# Shaping an antibody Fv against a DUF2492 family protein

Our target is a DUF2492 family protein: MSQSVHGHEVMEMMLAQGGQFTRASLKQAMAKRFGAEARFHTCSASEMDAEALIDFLAARGKFIDSAEGFQTRADKICNHG

We start from this Fv, with its heavy chain (HC) and light chain (LC) each numbered sequentially: VH: EVQLVESGGGLIQPGGSLRLSCAASGLTSSKYLMSWVRQAPGKGLEWVSVILQSGQTYYADSVKGRFTISRDNSKNTLYLQMNSLRAEDTAVYYCAREYNGSVSWGQGTLVTVSS VL: DIQMTQSPSSLSASVGDRVTITCQASQDISDFLNWYQQKPGKAPKLLIYDATTLQTGVPSRFSGSGSGTDFTFTISSLQPEDIATYYCQQLATFKTTFGQGTRLEIK

A model of the two together, with the target as the first chain:
Amino acid sequence: MSQSVHGHEVMEMMLAQGGQFTRASLKQAMAKRFGAEARFHTCSASEMDAEALIDFLAARGKFIDSAEGFQTRADKICNHG
Amino acid sequence: EVQLVESGGGLIQPGGSLRLSCAASGLTSSKYLMSWVRQAPGKGLEWVSVILQSGQTYYADSVKGRFTISRDNSKNTLYLQMNSLRAEDTAVYYCAREYNGSVSWGQGTLVTVSS
Amino acid sequence: DIQMTQSPSSLSASVGDRVTITCQASQDISDFLNWYQQKPGKAPKLLIYDATTLQTGVPSRFSGSGSGTDFTFTISSLQPEDIATYYCQQLATFKTTFGQGTRLEIK
């Protein structure tokens, strides 16, 4: 069974890639980087598909909107030590 | 700015059905979750259900199998279909929108389930 | 499911007092915590989100702190209009949960 991908890794990928994302382009990037059937988790939520993780991060304020899409910031990445 | 207006509450007998609606206006982003939260008279807040942008849904155990959350994006309207109603479902039902860490609430609609 | 234990269940304080309410989560919820004020017959009003961020338009006497499992809500100087019931809510999962509430009264 493949290991689940932490949402931090998705946000780090977004920062490393740079630019602005749409929901569709982020889903595509996640599939390319982590695999089309990857499962995702956060510190408290597990067993999400890509769309659920995107919806979770957006609703919880991890993305900053602009006219061209959205991006995250390093200070939005949770650090529990 | 964001306004949420619930409707469809009323008095119903046990075993009956009601459909609640929540009309949303002032929405400026598609990145949000919609949920139902209820509050029995004199009691605390109890989460009921949520629908994701993807269409995935989650329910509290107390309502799973009896309630169905849905939405019509063309009308910016959230629904809660409530079947097999019980006395313990009596509550004010609030619609809530979760966006960017923040939560907006409607004013609620009262559902009373009584013989 | 994540349980939220809120305390105290009620308290009485005088105008000008510092008021503190706490919530403890049954597991790590990072900073995914909101605080609400609810007056009788009204919908809950969001005061604080992400554990510490003050909602626009909320007076600065309200504040929140904490992360992980232990969270604190503070009113620095209690005002008569702060009579209400206060709730915390965890949003670390899609199945969110609320604390039991704290009824605040003025002496």
């Amino acid at each position: 069974m493949s290991q689940s991908v932490h949402g931090h890794e998705v946000m780090e990928m977004m920062l490393a890639q740079g630019g602005q994302f749409t929901r569709a382009s982020l889903k595509q990037a996640m599939a390319k980087r982590f695999g089309a059937e990857a499962r995702f988790h956060t510190c408290s939520a597990s067993e999400m598909d890509a769309e659920a993780l995107i919806d979770f991060l957006a609703a919880r304020g991890k993305f900053i909107d602009s006219a061209e899409g959205f991006q995250t910031r390093a200070d939005k990445i949770c650090n529990h030590g | 700015e964001v306004q949420l207006v619930e409707s469809g509450g009323g008095l119903i007998q046990p075993g009956g059905s009601l459909r609640l609606s929540c009309a949303a206006s002032g929405l400026t982003s598609s990145k949000y979750l919609m949920s139902w939260v209820r509050q029995a008279p004199g009691k605390g807040l109890e989460w009921v259900s949520v629908i994701l942008q993807s269409g995935q849904t989650y329910y509290a155990d107390s309502v799973k199998g009896r309630f169905t959350i849905s939405r019509d994006n063309s009308k910016n309207t959230l629904y809660l279909q409530m079947n097999s109603l019980r006395a313990e479902d009596t509550a004010v039902y609030y619609c809530a929108r979760e966006y960017n860490g923040s939560v907006s609430w409607g004013q609620g609609t009262l559902v009373t389930v009584s013989s | 499911d994540i349980q939220m234990t809120q305390s105290p269940s009620s308290l009485s304080a005088s105008v000008g007092d510092r008021v503190t309410i706490t919530c403890q989560a049954s597991q790590d919820i990072s900073d995914f915590l909101n605080w609400y004020q609810q007056k009788p017959g009204k919908a809950p009003k969001l005061l604080i989100y992400d554990a510490t961020t003050l909602q626009t338009g909320v007076p600065s006497r309200f504040s929140g702190s904490g992360s992980g499992t232990d969270f604190t809500f503070t009113i620095s100087s209690l005002q008569p209009e702060d009579i209400a019931t206060y709730y915390c809510q965890q949003l670390a999962t899609f199945k969110t949960t609320f604390g039991q509430g704290t009824r605040l009264e003025i002496k």

Every structure and every effect on binding here is computed from a model's assessment of the interface, and none is measured.

## 1. HC position 33

We begin with L to F at HC position 33, where the leucine rests against target A59. The mutation is predicted to be severely damaging. No reliable bound structure emerges, so we can only infer that the ring is too bulky for this spot. The starting Fv remains our template, the best design so far.

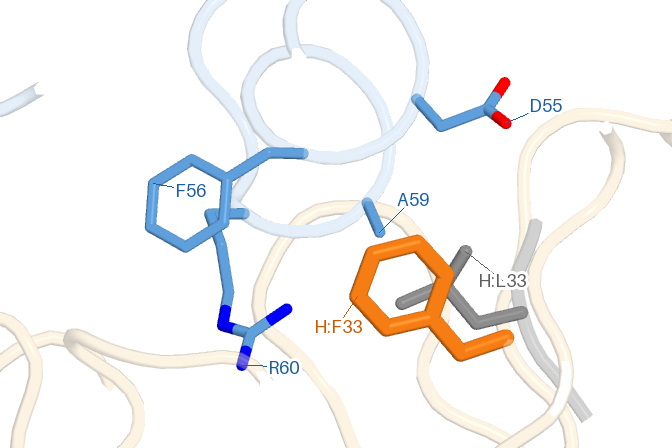
HC L to F at position 33, with the old side chain gray, the new one orange, and target D55, F56, A59 and R60 blue. Here and below, any dashes link polar atoms that lie close in one sampled model; only those that persist from model to model count as bonds in the text.

## 2. HC position 31 and LC position 32

Now take two mutations together: K to L at HC position 31 and F to D at LC position 32. The lysine touches target A58 and F70 and pairs with D65, while the phenylalanine lies against target F56, R60 and K62.

The pair is predicted to be damaging. HC L31 trades the salt bridge for contact with target R23, and LC D32 makes no steady contact. Losing the ring may be the cost, but we cannot separate the mutations.

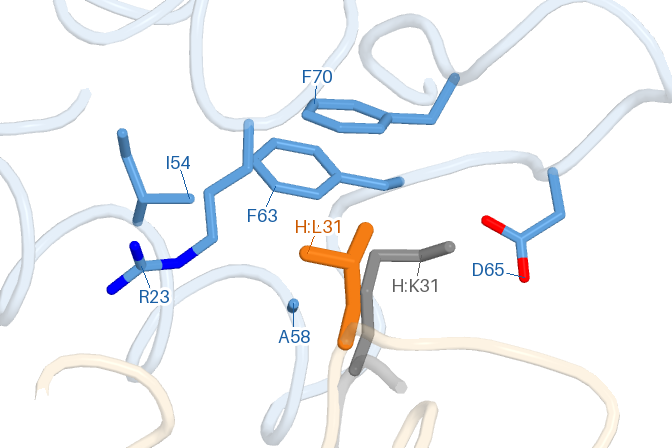
HC K to L at position 31, with target R23, A58, D65 and F70.

## 3. LC position 32

What about F to E at LC position 32 alone, again replacing the ring against target F56, R60 and K62? This is predicted to be highly damaging. The glutamate forms a salt bridge with K62 but gives up the packing, which suggests that a charge pair cannot replace a broad aromatic face here.

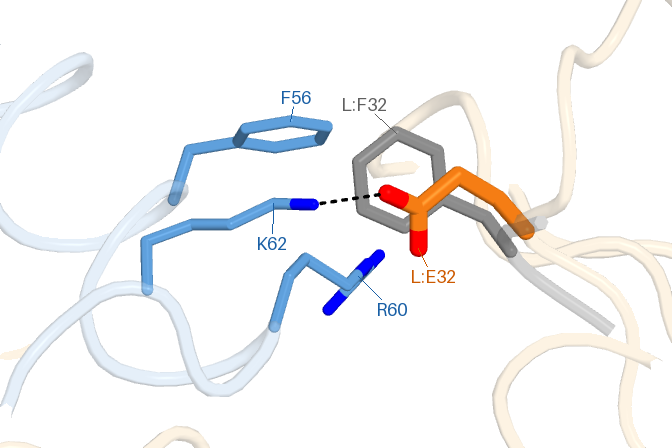
LC F to E at position 32, with target F56, R60 and K62.

## 4. HC position 100 and LC position 91

Next come N to E at HC position 100 and L to A at LC position 91. The asparagine shares a backbone hydrogen bond with target A59; the leucine has one with target R60 and also leans on it. Together they are predicted to be strongly damaging. The Fv has no dependable placement, perhaps because the glutamate brings negative charge near target D65.

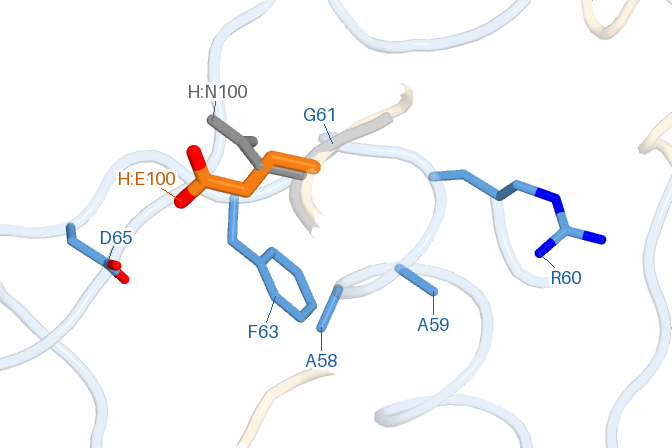
HC N to E at position 100, with target A59, R60, F63 and D65.

## 5. HC positions 53 and 54

In the second HC loop, we make Q to W at position 53 and S to R at position 54. The original residues touch target R23 and E51 respectively, and both make backbone hydrogen bonds with D55. The predicted effect is very damaging, and the bound arrangement is uncertain. Such large side chains may push the loop off the target helix.

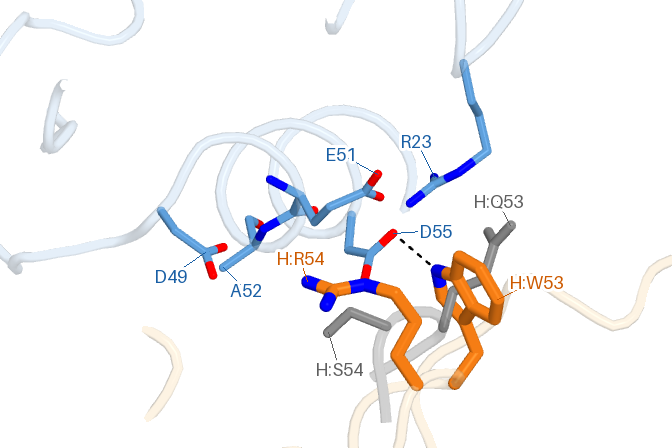
HC Q to W at position 53 and S to R at position 54, with target R23, E51 and D55.

## 6. LC position 32

Consider F to Y at LC position 32, the ring that meets target F56, R60 and K62. This is predicted to be advantageous, and it becomes the template. Tyrosine keeps the aromatic packing that the acidic residues lose. Its hydroxyl may suit the charged neighbors, but the unchanged contacts do not explain the gain.

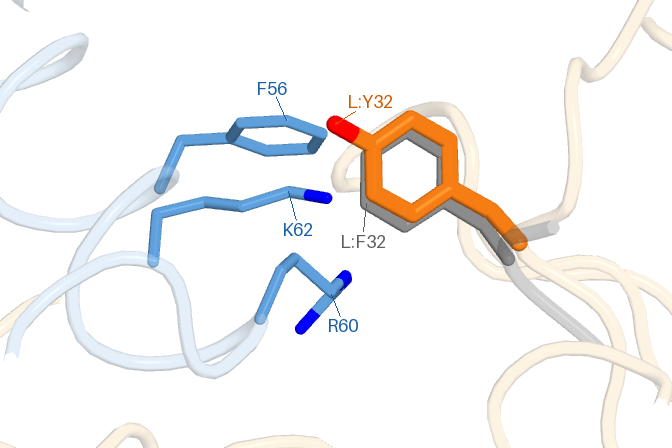
LC F to Y at position 32, with target F56, R60 and K62.

## 7. HC position 100 and LC position 32

Here we combine N to D at HC position 100, whose backbone bonds to target A59, with Y to P at LC position 32, which covers target F56, R60 and K62. The combination is predicted to be severely damaging, with no trustworthy complex to inspect. Proline removes the aromatic face and may distort the loop, while aspartate may share the difficulty suspected for glutamate in step 4.

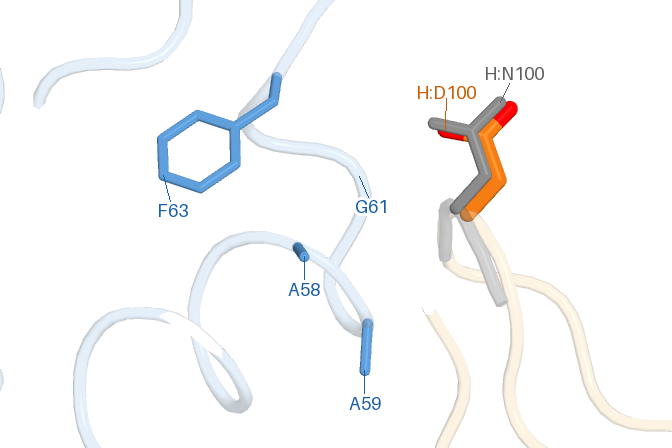
HC N to D at position 100, with target A58, A59, G61 and F63.

## 8. LC position 96

This step makes T to R at LC position 96, where the threonine only grazes target R60. It is predicted to be highly damaging. We get no convincing structure, but a long, positive side chain could both crowd and repel R60.

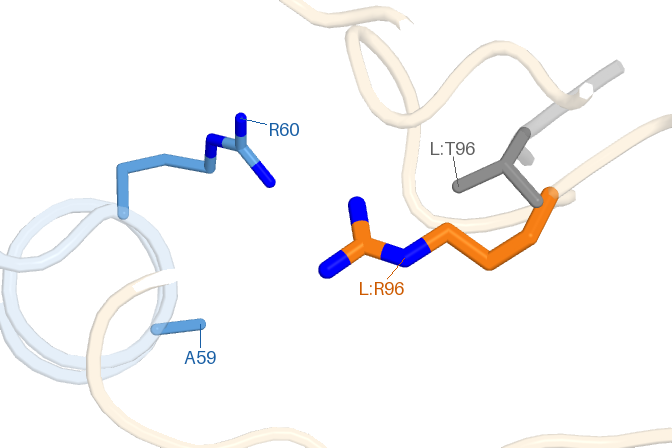
LC T to R at position 96, with target A59 and R60.

## 9. HC position 100 and LC position 91

Now we pair N to F at HC position 100 with L to A at LC position 91. Recall that the asparagine meets target A59 through its backbone, and the leucine holds target R60. The pair is predicted to be advantageous, so both join LC Y32 in the template.

HC F100 settles against target F63, I64, D65 and F70, and its backbone bond shifts to A58. LC A91 keeps the R60 contacts, LC S30 reaches target C43, and LC D50 pairs with target K62. Since the alanine also appears in step 4, the ring covering a largely hydrophobic patch is the likelier cause, though it is not tested alone.

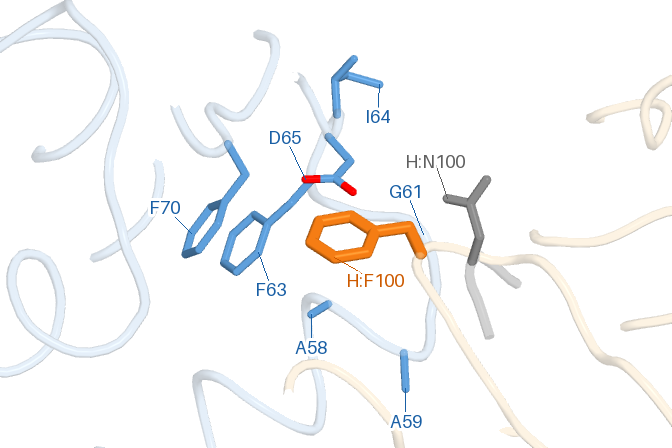
HC N to F at position 100, with target A58, F63, I64, D65 and F70.

## 10. HC position 56 and LC position 29

We next make Q to Y at HC position 56 and I to Y at LC position 29. The glutamine hydrogen-bonds to target D49, and the isoleucine just brushes target S44.

The result is predicted to be very damaging. Yet HC Y56 keeps the bond and adds packing with target D49 and A52, while LC Y29 presses on S44. The backbone bond to S44 moves from LC D28 to LC A92, hinting that the LC loops are displaced.

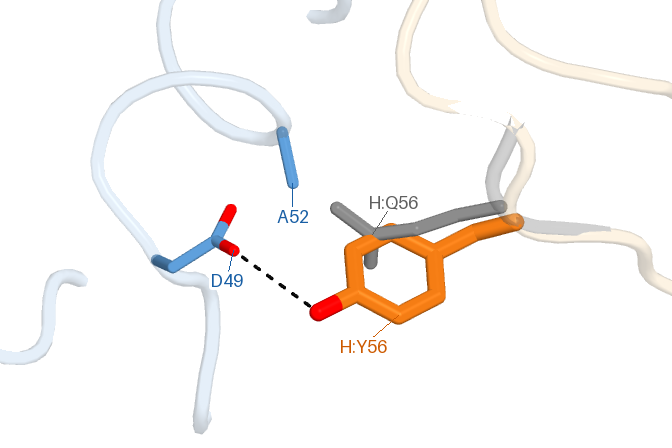
HC Q to Y at position 56, with target D49 and A52.

## 11. HC position 54

Take S to T at HC position 54, where serine touches target E51 and makes a backbone hydrogen bond with D55. That extra methyl group is predicted to be severely damaging. Threonine still touches E51 but loses the bond. Nearby, HC L52 loses its packing on D55, HC Q53 its bond to D55, and HC Q56 its bond to D49. Branching close to the backbone probably unseats the loop.

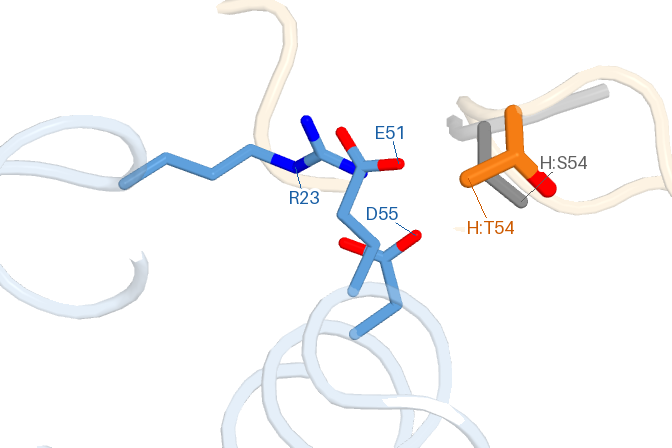
HC S to T at position 54, with target R23, E51 and D55.

## 12. LC position 92

We turn to A to F at LC position 92, where alanine lightly skims target T42, S44, A45 and F56. The prediction is a strongly damaging effect. The new residue contacts target C43 and S44, bonding to S44 through the backbone, and LC D50 pairs with target K76. However, LC D28 loses its bond to S44, LC S30 leaves C43, and HC Q56 loses its bond to D49. The ring seems to make room at other residues' expense.

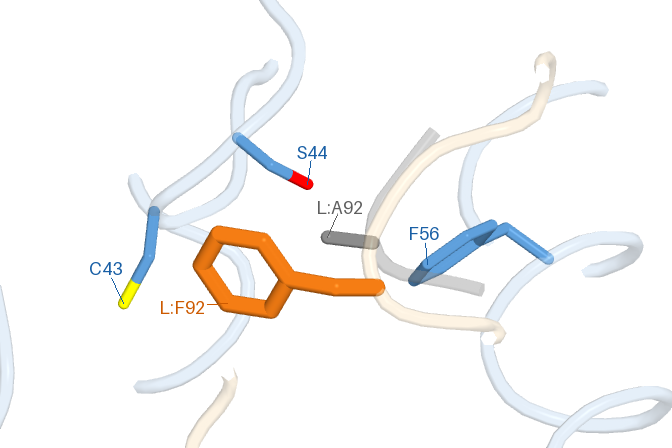
LC A to F at position 92, with target C43, S44 and F56.

## 13. HC position 54 and LC position 92

Here S to N at HC position 54, beside target E51 and D55, accompanies A to M at LC position 92, barely within reach of target S44 and F56. These are predicted to be highly damaging, and no clear binding mode results. Both enlarge small residues, so crowding at either site is plausible.

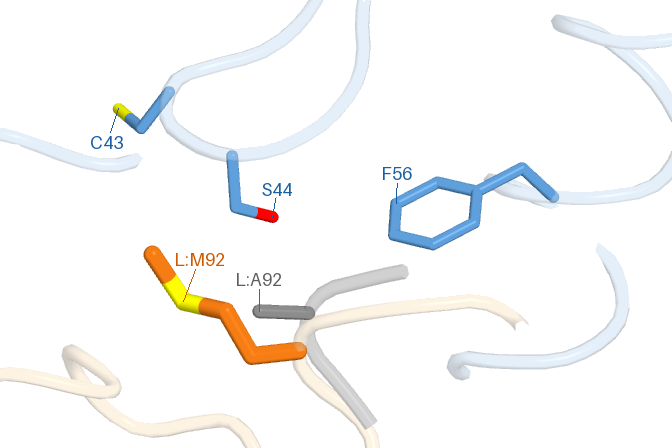
LC A to M at position 92, with target C43, S44 and F56.

## 14. HC position 54 and LC position 32

Now try S to A at HC position 54 with Y to D at LC position 32. The serine contacts target E51 and D55; the tyrosine covers target F56, R60 and K62.

This variant is predicted to be very damaging. HC A54 preserves the serine's contacts, whereas LC D32 has only a salt bridge to K62. New contacts elsewhere with target A59, R60 and K76 do not compensate. Step 3 points to the missing ring, though we cannot clear the alanine.

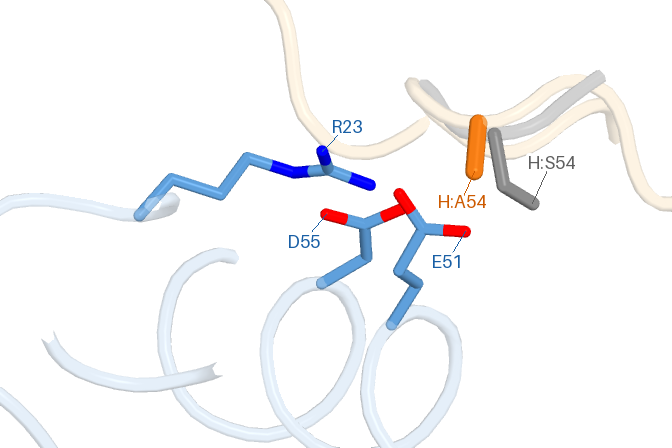
HC S to A at position 54, with target R23, E51 and D55.

## 15. HC positions 53 and 98

On the HC, we make Q to R at position 53 and E to K at position 98. The glutamine contacts target R23 and D55, and the glutamate forms a salt bridge with target R60. A severely damaging effect is predicted, without a credible docked structure. Repulsion is a reasonable guess, since each mutation puts positive charge near a target arginine.

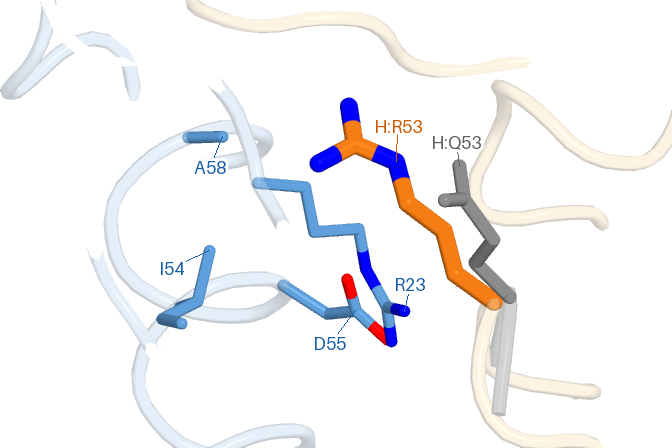
HC Q to R at position 53, overlaid on the earlier design's pose, with target R23, I54, D55 and A58.

## 16. HC positions 99 and 100

In the third HC loop, we make Y to Q at position 99 and F to N at position 100. The tyrosine touches and hydrogen-bonds to target D65, and the phenylalanine covers target F63, I64, D65 and F70.

The change is predicted to be strongly damaging. HC Q99 scarcely reaches target A59, and HC N100 offers only backbone bonds to A58 and A59. The LC contacts gained in step 9 also disappear. This supports a role for aromatic packing, without telling us each ring's share.

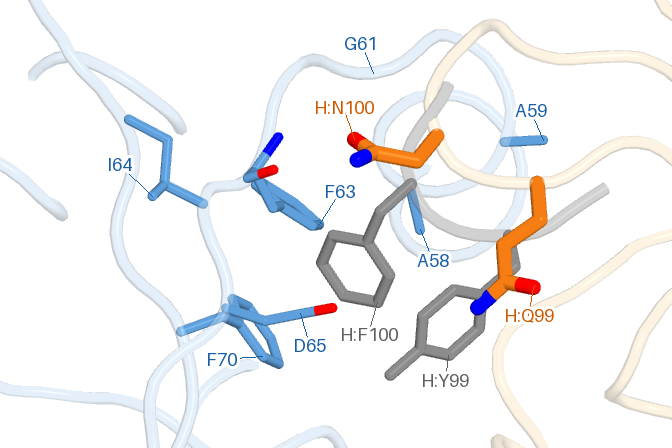
HC Y to Q at position 99 and F to N at position 100, with target A58, A59, F63, D65 and F70.

## 17. HC position 31

Consider K to I at HC position 31, where the lysine has no steady target contact in the current template. The mutation is predicted to be advantageous, and we keep it. Isoleucine nestles against target R23, D55, A58 and F70, where a compact hydrophobic group probably fits better than a flexible, charged one. Leucine reaches much the same patch in step 2, but the accompanying LC mutation obscures its effect.

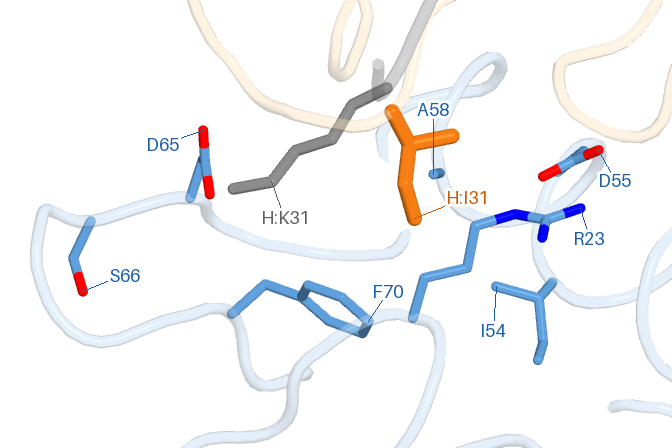
HC K to I at position 31, with target R23, D55, A58 and F70.

## What this target wants

Our best design carries HC I31, HC F100, LC Y32 and LC A91, a set predicted to be strongly advantageous over the start: VH: EVQLVESGGGLIQPGGSLRLSCAASGLTSSIYLMSWVRQAPGKGLEWVSVILQSGQTYYADSVKGRFTISRDNSKNTLYLQMNSLRAEDTAVYYCAREYFGSVSWGQGTLVTVSS VL: DIQMTQSPSSLSASVGDRVTITCQASQDISDYLNWYQQKPGKAPKLLIYDATTLQTGVPSRFSGSGSGTDFTFTISSLQPEDIATYYCQQAATFKTTFGQGTRLEIK

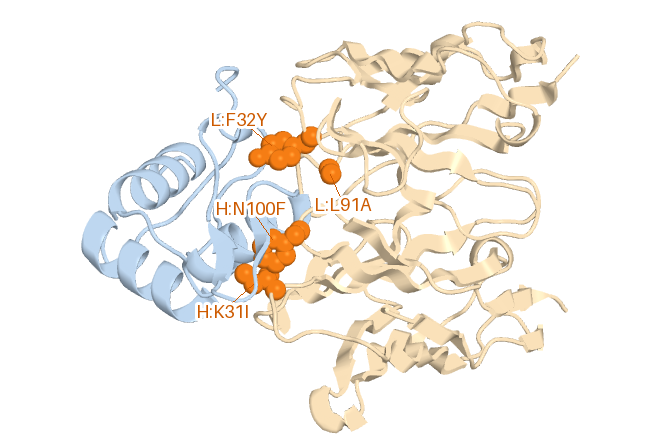
The final complex, with the target pale blue, the binder pale orange, and side chains that differ from the start as orange spheres.

The predictions favor aromatic residues at LC position 32, preferably tyrosine, against target F56, R60 and K62, and at HC position 100, against target F63, I64 and F70. They also favor isoleucine at HC position 31, beside target A58 and F70.

Around these, the favored design holds target R60 with HC E98 and backbone bonds involving LC A91 and T93. It meets target K62 with acidic LC D31 and D50, target D65 with HC Y99, and target D55 with the second HC loop.

The predictions favor keeping HC position 54 and LC position 92 small. They argue against a bulky ring at HC position 33, acids at LC position 32 and, less certainly, acids at HC position 100 or positive charge near target R23 and R60. They also discourage bulk that gains contacts while disrupting its neighbors' hydrogen bonds.